Mutating a minibinder against a sugar acetyltransferase

The target is a sugar acetyltransferase from Catenulispora: MRGRITSGNPGRYRFAHLGPGAALSFPLGALYNEQYMAIGEGTLVGEGVSLAVGWPDEDFGEEIVLRIGRGCSIGRGSHIVAHLRVDIGDDVFFGPYVYVTDQNHGYVALDTPIGRQDAEDKPVTIGDGCWLGVGSVILPGTTLGRNVAVAAGAVVRGSFPDHCLIGGVPARILRRHHDEDGWRADLQAPNL

The starting binder is: SEEELREIAMKHLMKLFGVDEEEYQEFLKELEESGQDPKDAWELGDALVEYIIDDPDFEFKPKN

The two are predicted to dock like this:
């Protein structure tokens, strides 16, 4: 494999946790404040992935602000931005160019000065076994249960239960598994 | 390796949706007949998701 960051060859990076078998592939995207990141065993981070925690001078003490569990695959070019808490479980699969953020500053264009000031950052939780299709966007406050499949290009906000297929802009439940009823088409479910 | 990633990712998706091996082989056959040529595990996985979305008669049977 071309150059990689691993626990045995971390270069200049000092993650709070970088588990055995985890690797970040070169070329790296933006990668800073890694001391507030934990990456679990065997997780593979593809080339060009950006992982960013907080503001440059911000001090989170001993906190883990970005957690990625074991056995995950983060597709090339994806971005994860964590200002409060992004918690990604085990065996989560990101397609290429997936964007995850807990930073809620309204909408801020690159040339806009200070962000929208009363908007709060809202934590993001992605349960074990989720599949995030290429180009999907996970917005602040999103909670995905276990084994949620996000269709390519979806823009996701709100809470979604275990074992559903979601898609669209904004994303809605397209299929939902209920232990008693099996999978259902559920196009009316609110996307909060 | 790419082949190992593809196997792991696709087995995961099959378990997630309850797709057995016969159903998966049918998907692969239809994918080939449509002229699609997924280049990696992610394109293949997303193709399966779209196949499921587009098939109104598909019955998902996830194994818990």
């Amino acid at each position: 494999m071309r150059g990689r960051i691993t626990s045995g060859n971390p270069g200049r990076y000092r993650f709070a946790h970088l588990g055995p078998g985890a690797a970040l592939s070169f070329p790296l995207g933006a990668l800073y404040n890694e001391q507030y990141m934990a990456i679990g065993e065997g997780t593979l981070v593809g080339e060009g992935v950006s992982l960013a925690v907080g503001w440059p001078d911000e001090d989170f003490g001993e906190e883990i602000v970005l957690r990625i569990g074991r056995g995950c695959s983060i597709g090339r070019g994806s971005h994860i931005v964590a200002h409060l808490r992004v918690d990604i479980g085990d065996d989560v699969f990101f397609g290429p160019y997936v964007y995850v953020t807990d930073q809620n500053h309204g909408y801020v264009a690159l040339d806009t000065p200070i962000g929208r000031q009363d908007a709060e950052d809202k934590p993001v939780t992605i349960g074990d076994g989720c599949w995030l299709g290429v180009g999907s966007v996970i917005l602040p406050g999103t909670t995905l249960g276990r084994n949620v499949a996000v269709a390519a290009g979806a823009v996701v906000r709100g809470s979604f239960p275990d074992h559903c297929l979601i898609g669209g802009v904004p994303a809605r439940i397209l299929r939902r598994h209920h232990d008693e009823d099996g999978w259902r088409a559920d196009l009316q479910a609110p996307n909060l | 390796s790419e082949e190992e990633l593809r196997e792991i990712a696709m087995k995961h998706l099959m378990k997630l949706f309850g797709v057995d091996e016969e159903e998966y082989q049918e998907f692969l056959k239809e994918l080939e007949e449509s002229g699609q040529d997924p280049k990696d595990a992610w394109e293949l996985g997303d193709a399966l998701v779209e196949y499921i979305i587009d098939d109104p008669d598909f019955e998902f049977k996830p194994k818990n």

All structures and outcomes here were computed, and none was measured at the bench.

The first mutant was D40S/P62A. Both positions sat in binder loops, where D40 formed a salt bridge with the target's R76 and P62 rested against its H177. The pair was predicted to make the binder less potent than the starting design, which remained the reference. A62 made a backbone hydrogen bond to H177, while S40 found no lasting partner. Losing the salt bridge is a plausible cause, though the mutations were not tested separately.

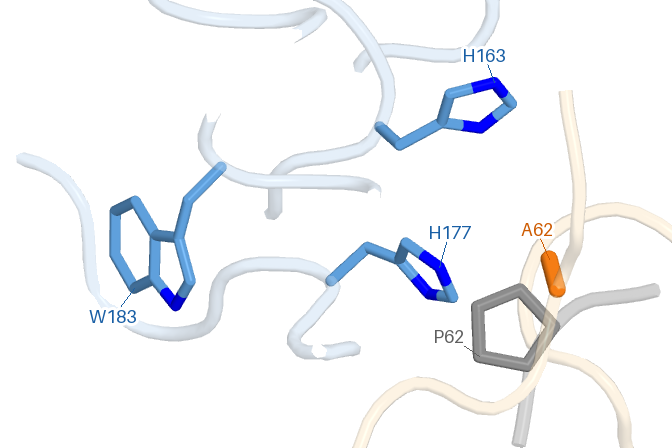
P62A near the target's H163, H177 and W183, with the old side chain in gray, the new one in orange and target residues in blue. These views use one predicted model apiece and draw its polar contacts as dashes; a bond that most other predictions lack is treated as absent in the text.

D46Y changed an aspartate in the binder's third helix that hydrogen-bonded to the target's W131 and the backbone of V134. Per the model, it probably impaired recognition severely. No reliable bound arrangement emerged, and a bulky ring seems a poor substitute for a small carboxylate that accepts hydrogen bonds.

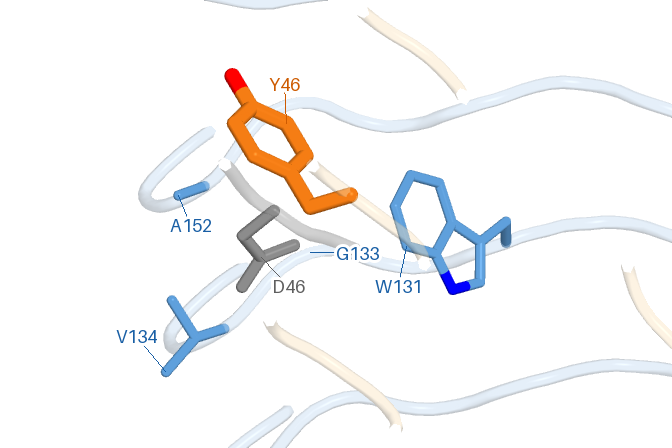
D46Y with the target's W131, G133, V134 and A152.

F60L replaced a loop phenylalanine lying against the target's L165 and R175. The variant's predicted affinity sank far below the reference. L60 touched C164, R175, R176 and H177 but no longer L165, suggesting that these contacts could not replace a broad aromatic face.

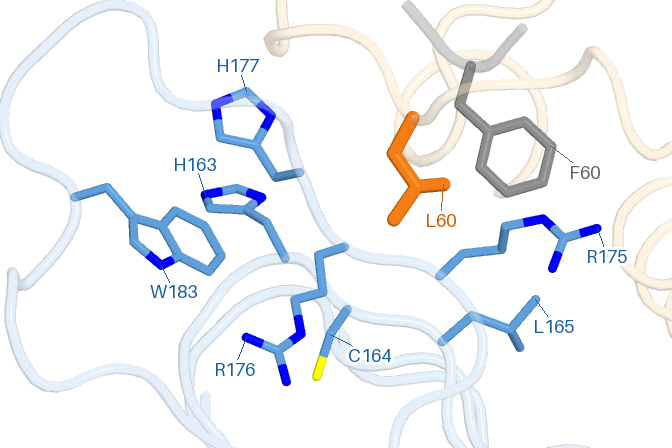
F60L among the target's H163 to L165, R175 to H177 and W183.

D55I altered a loop residue that only grazed the target's R175. With it in place, modelled binding was much weaker, and the binder could not be placed with confidence. So slight a contact hardly explains this, although a branched hydrophobic residue may have disturbed the loop's shape.

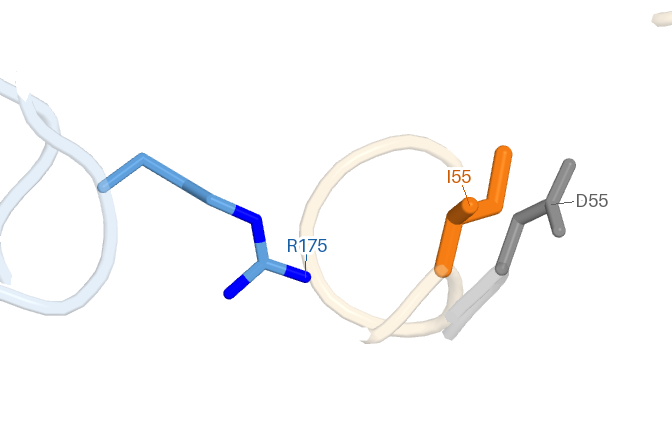
D55I beside the target's R175.

H12Y/L16Q changed the binder's first helix. H12 lay against the target's F93 and G129 and hydrogen-bonded to the G129 backbone, while L16 touched N147. At a glance, the prediction was that binding suffered badly. The model gave no trustworthy complex, and this mutant alone could not show which mutation was responsible.

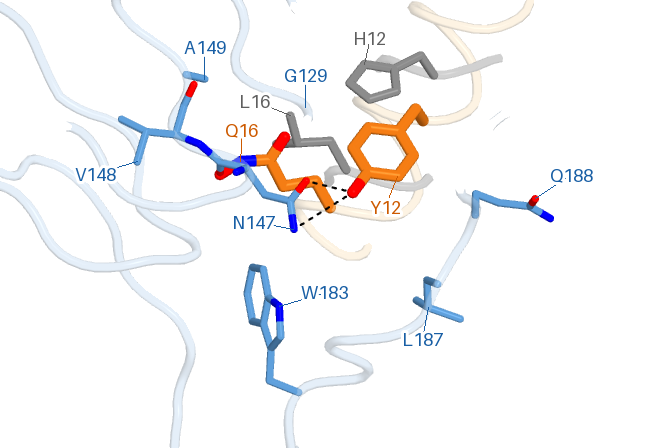
H12Y/L16Q with target residues including G129, N147, V148 and A149.

V49K replaced a third-helix valine that sat against the target's A151. It was predicted to render the binder far less potent. The docking became uncertain, perhaps because a long, charged side chain had been pushed into a snug nonpolar spot.

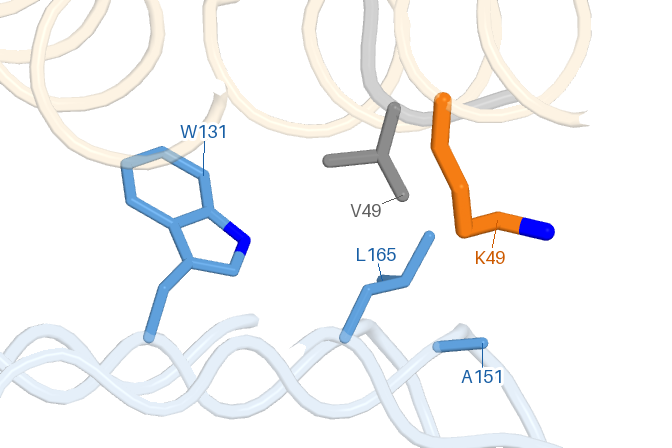
V49K with the target's W131, A151 and L165.

A9I/L16M returned to the first helix, where A9 touched the target's F93 and W131, and L16 its N147. According to the model, the pair probably enhanced recognition, and it became the new reference. I9 kept the same aromatic partners, M16 reached C130 and A149 as well as N147, and the binder's V49 now met the target's L165. Fuller hydrophobic packing is a likely explanation, but neither mutation can take the credit alone.

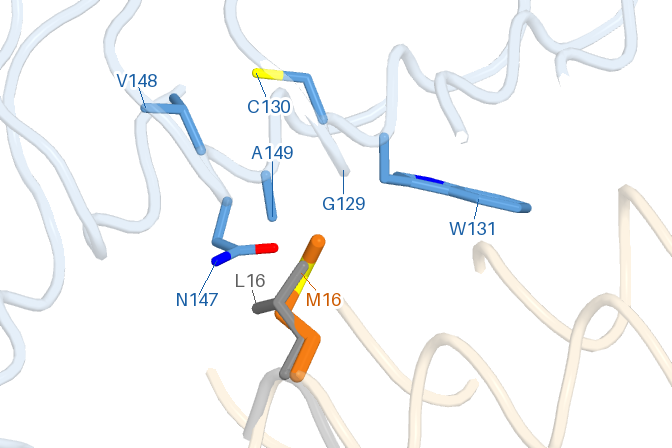
L16M with the target's G129 to W131 and N147 to A149.

L13I was made on this new background, at a first-helix leucine resting on the target's W131. Computed affinity fell well below the reference. I13 still touched W131, so the contacts do not account for the drop. Isoleucine branches closer to the backbone, which may have suited the helix or the fit less well.

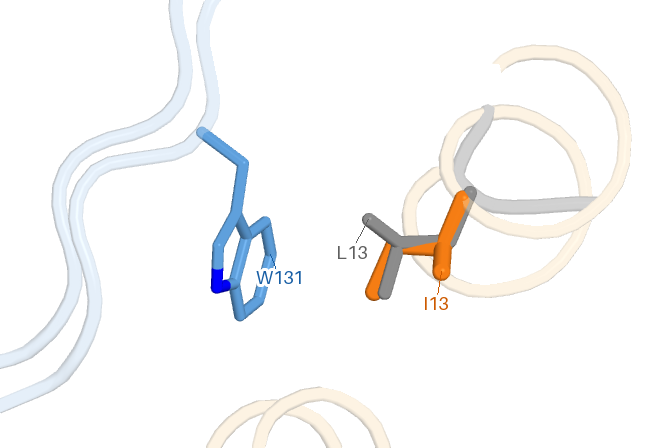
L13I against the target's W131.

M16E replaced the methionine lying across the target's C130, N147 and A149. With glutamate there, binding was expected to be much weaker. No convincing complex formed in the model, plausibly because burying a carboxylate in this patch meant stripping away its water with little in return.

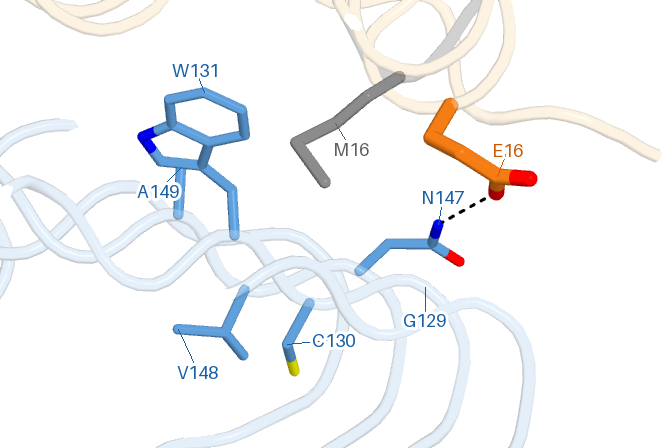
M16E with the target's G129 to W131 and N147 to A149.

H12Y was then tried alone, at the histidine that touched the target's F93 and hydrogen-bonded to G129. It appeared to hurt predicted binding greatly. Y12 kept those contacts and added a hydrogen bond to N147, but the binder's M16 lost the target's A149, and V49 lost L165. The larger ring may have nudged the binder out of position. This also means the earlier H12Y/L16Q result cannot be pinned on glutamine.

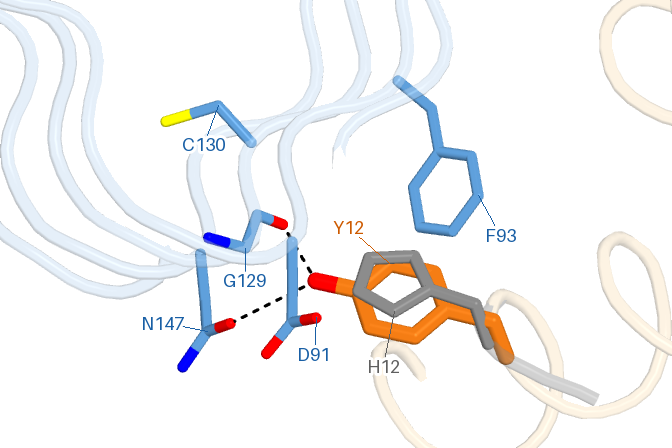
H12Y with the target's D91, F93, G129, C130 and N147.

F17M changed a first-helix phenylalanine that covered the target's A149 and L165. It left the binder much less potent in the model. M17 only brushed L165, and new contacts elsewhere, from the binder's M16 to V148 and F60 to R175, did not compensate. A flexible chain probably could not fill the space the ring had occupied.

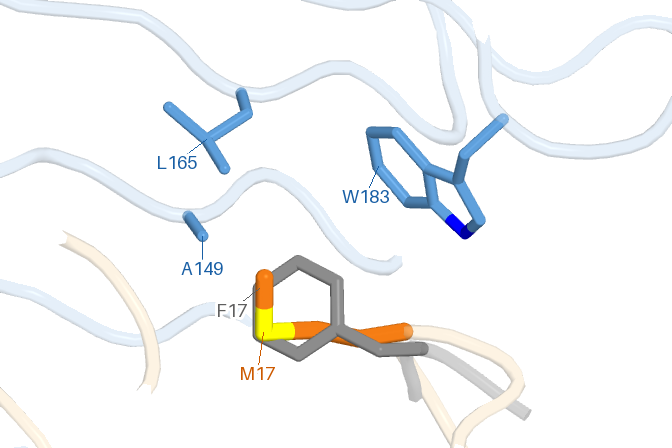
F17M with the target's A149, L165 and W183.

I9V/L13M altered the binder's I9, which touched the target's F93 and W131, and L13, which shared W131. Per the model, recognition was probably impaired. Both new residues kept their predecessors' partners, so the contacts offer no clear explanation, and either change in shape could have loosened the fit.

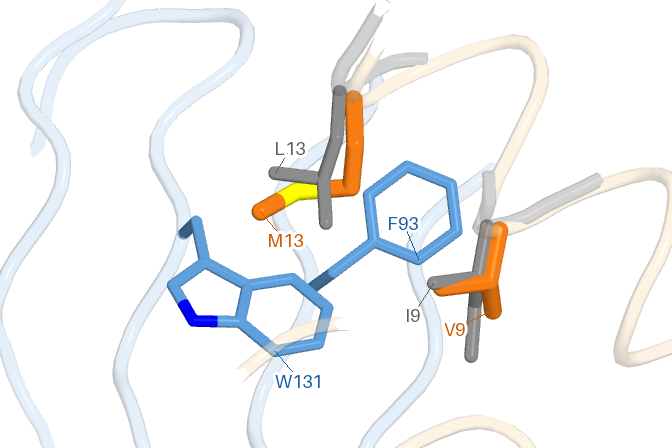
I9V/L13M against the target's F93 and W131.

I8F replaced a first-helix isoleucine that leaned on the target's F93. The variant's predicted affinity dropped far below the reference. F8 still touched F93 but gained no new partner. The contacts leave the loss unexplained, though the rigid ring may have been awkward to accommodate.

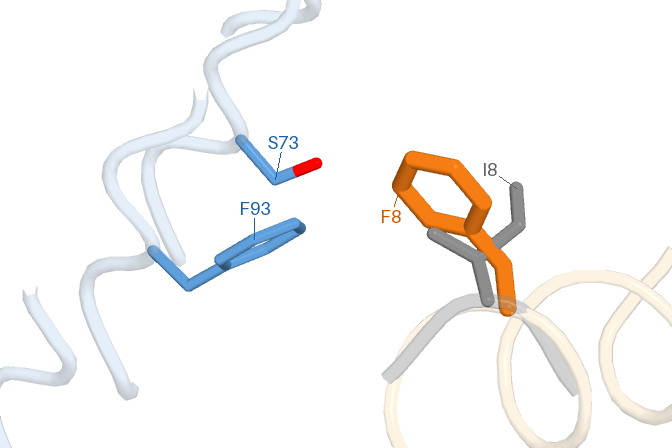
I8F with the target's S73 and F93.

I8K changed the same isoleucine beside the target's F93. With it in place, modelled binding was stronger, and this mutant became the reference, retaining A9I/L16M. K8 still lay against F93 and also hydrogen-bonded to S73 and the backbone of G71. Lysine likely suited the site because its hydrocarbon stem could cover the ring while its amine reached polar groups that neither isoleucine nor phenylalanine could satisfy.

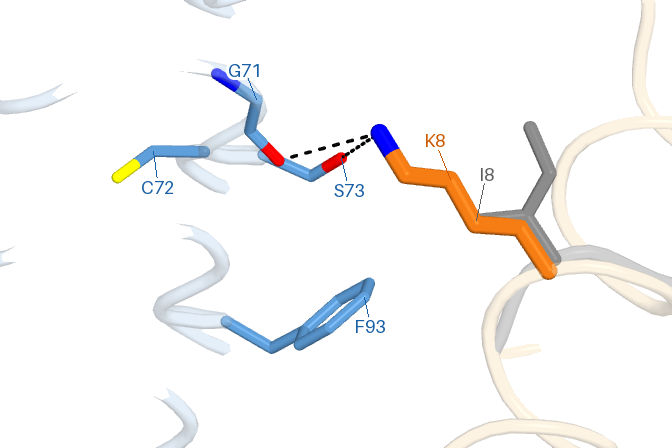
I8K with the target's G71, C72, S73 and F93.

K8I/D55N changed that lysine, with its contacts to the target's G71, S73 and F93, along with D55, whose backbone now hydrogen-bonded to R175. The combination seemed to hurt computed binding. I8 touched only F93, whereas N55 kept the backbone bond. Losing the lysine's hydrogen bonds fits the preceding result, though D55N may have contributed.

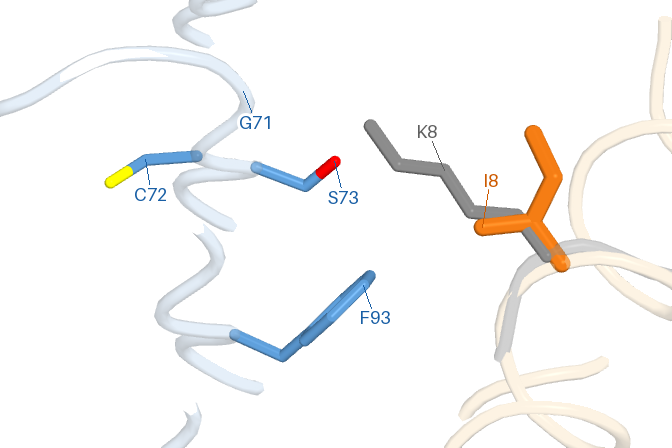
K8I with the target's G71, C72, S73 and F93.

D55N/F60W paired changes at D55, bonded through its backbone to the target's R175, and F60, which in the reference lay along R175, R176 and H177. The binder was predicted to be neither more nor less potent, so the reference stood. W60 kept those partners and extended to H163, C164 and L165, while N55 scarcely reached R175. A gain and a loss may have cancelled, or both mutations may have mattered little.

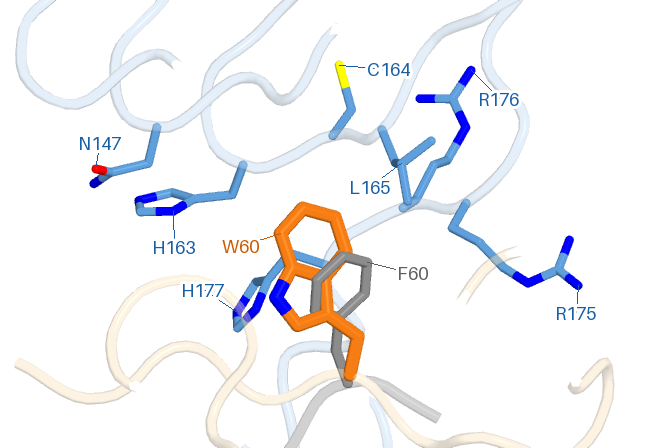
F60W with target residues including H163 to L165 and R175 to H177.

The best design overall was I8K/A9I/L16M, with a confidently modelled interface and predicted binding far better than at the start. Its sequence is: SEEELREKIMKHLMKMFGVDEEEYQEFLKELEESGQDPKDAWELGDALVEYIIDDPDFEFKPKN

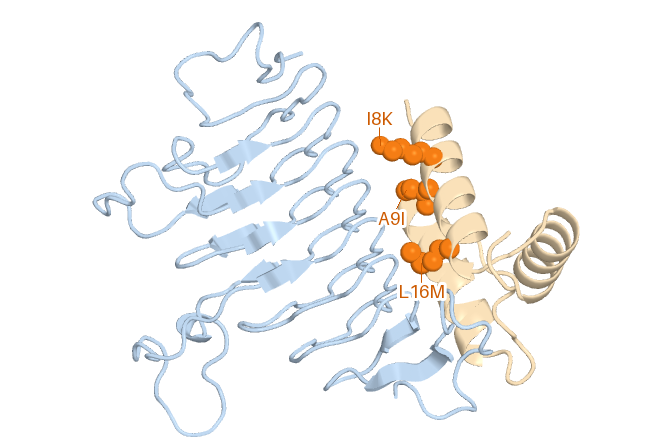
The final complex, with the target in pale blue, the binder in pale orange and the side chains at mutated positions 8, 9 and 16 as orange spheres.

For this target, the predictions favor a first helix that fits closely over F93, W131 and the patch around A149. Binder position 8 did best with lysine, which combined packing with hydrogen bonds to the target's G71 and S73. Isoleucine at 9 and methionine at 16 were favored as a pair, alongside the original H12, L13 and F17.

In the binder's third helix, the predictions favor keeping D46 for its hydrogen bonds to the target's W131 and V134, and a small hydrophobic residue at 49. The binder's W42 lay across the target's F93 to P96 and W131, and its I52 and I53 met L165, but these were never varied. In the binder's loops, an aromatic residue at 60 and the D40 salt bridge to the target's R76 look worth keeping, the latter on less direct evidence.

The predictions argue against lysine at 49 or glutamate at 16, where charge met packed surfaces, and against aromatic replacements at 8, 12 and 46. They also disfavor isoleucine at 13 or 55 and giving up the rings at 17 or 60. Additional contacts alone did not ensure better predicted binding, and shape and chemistry apparently had to match the site as well.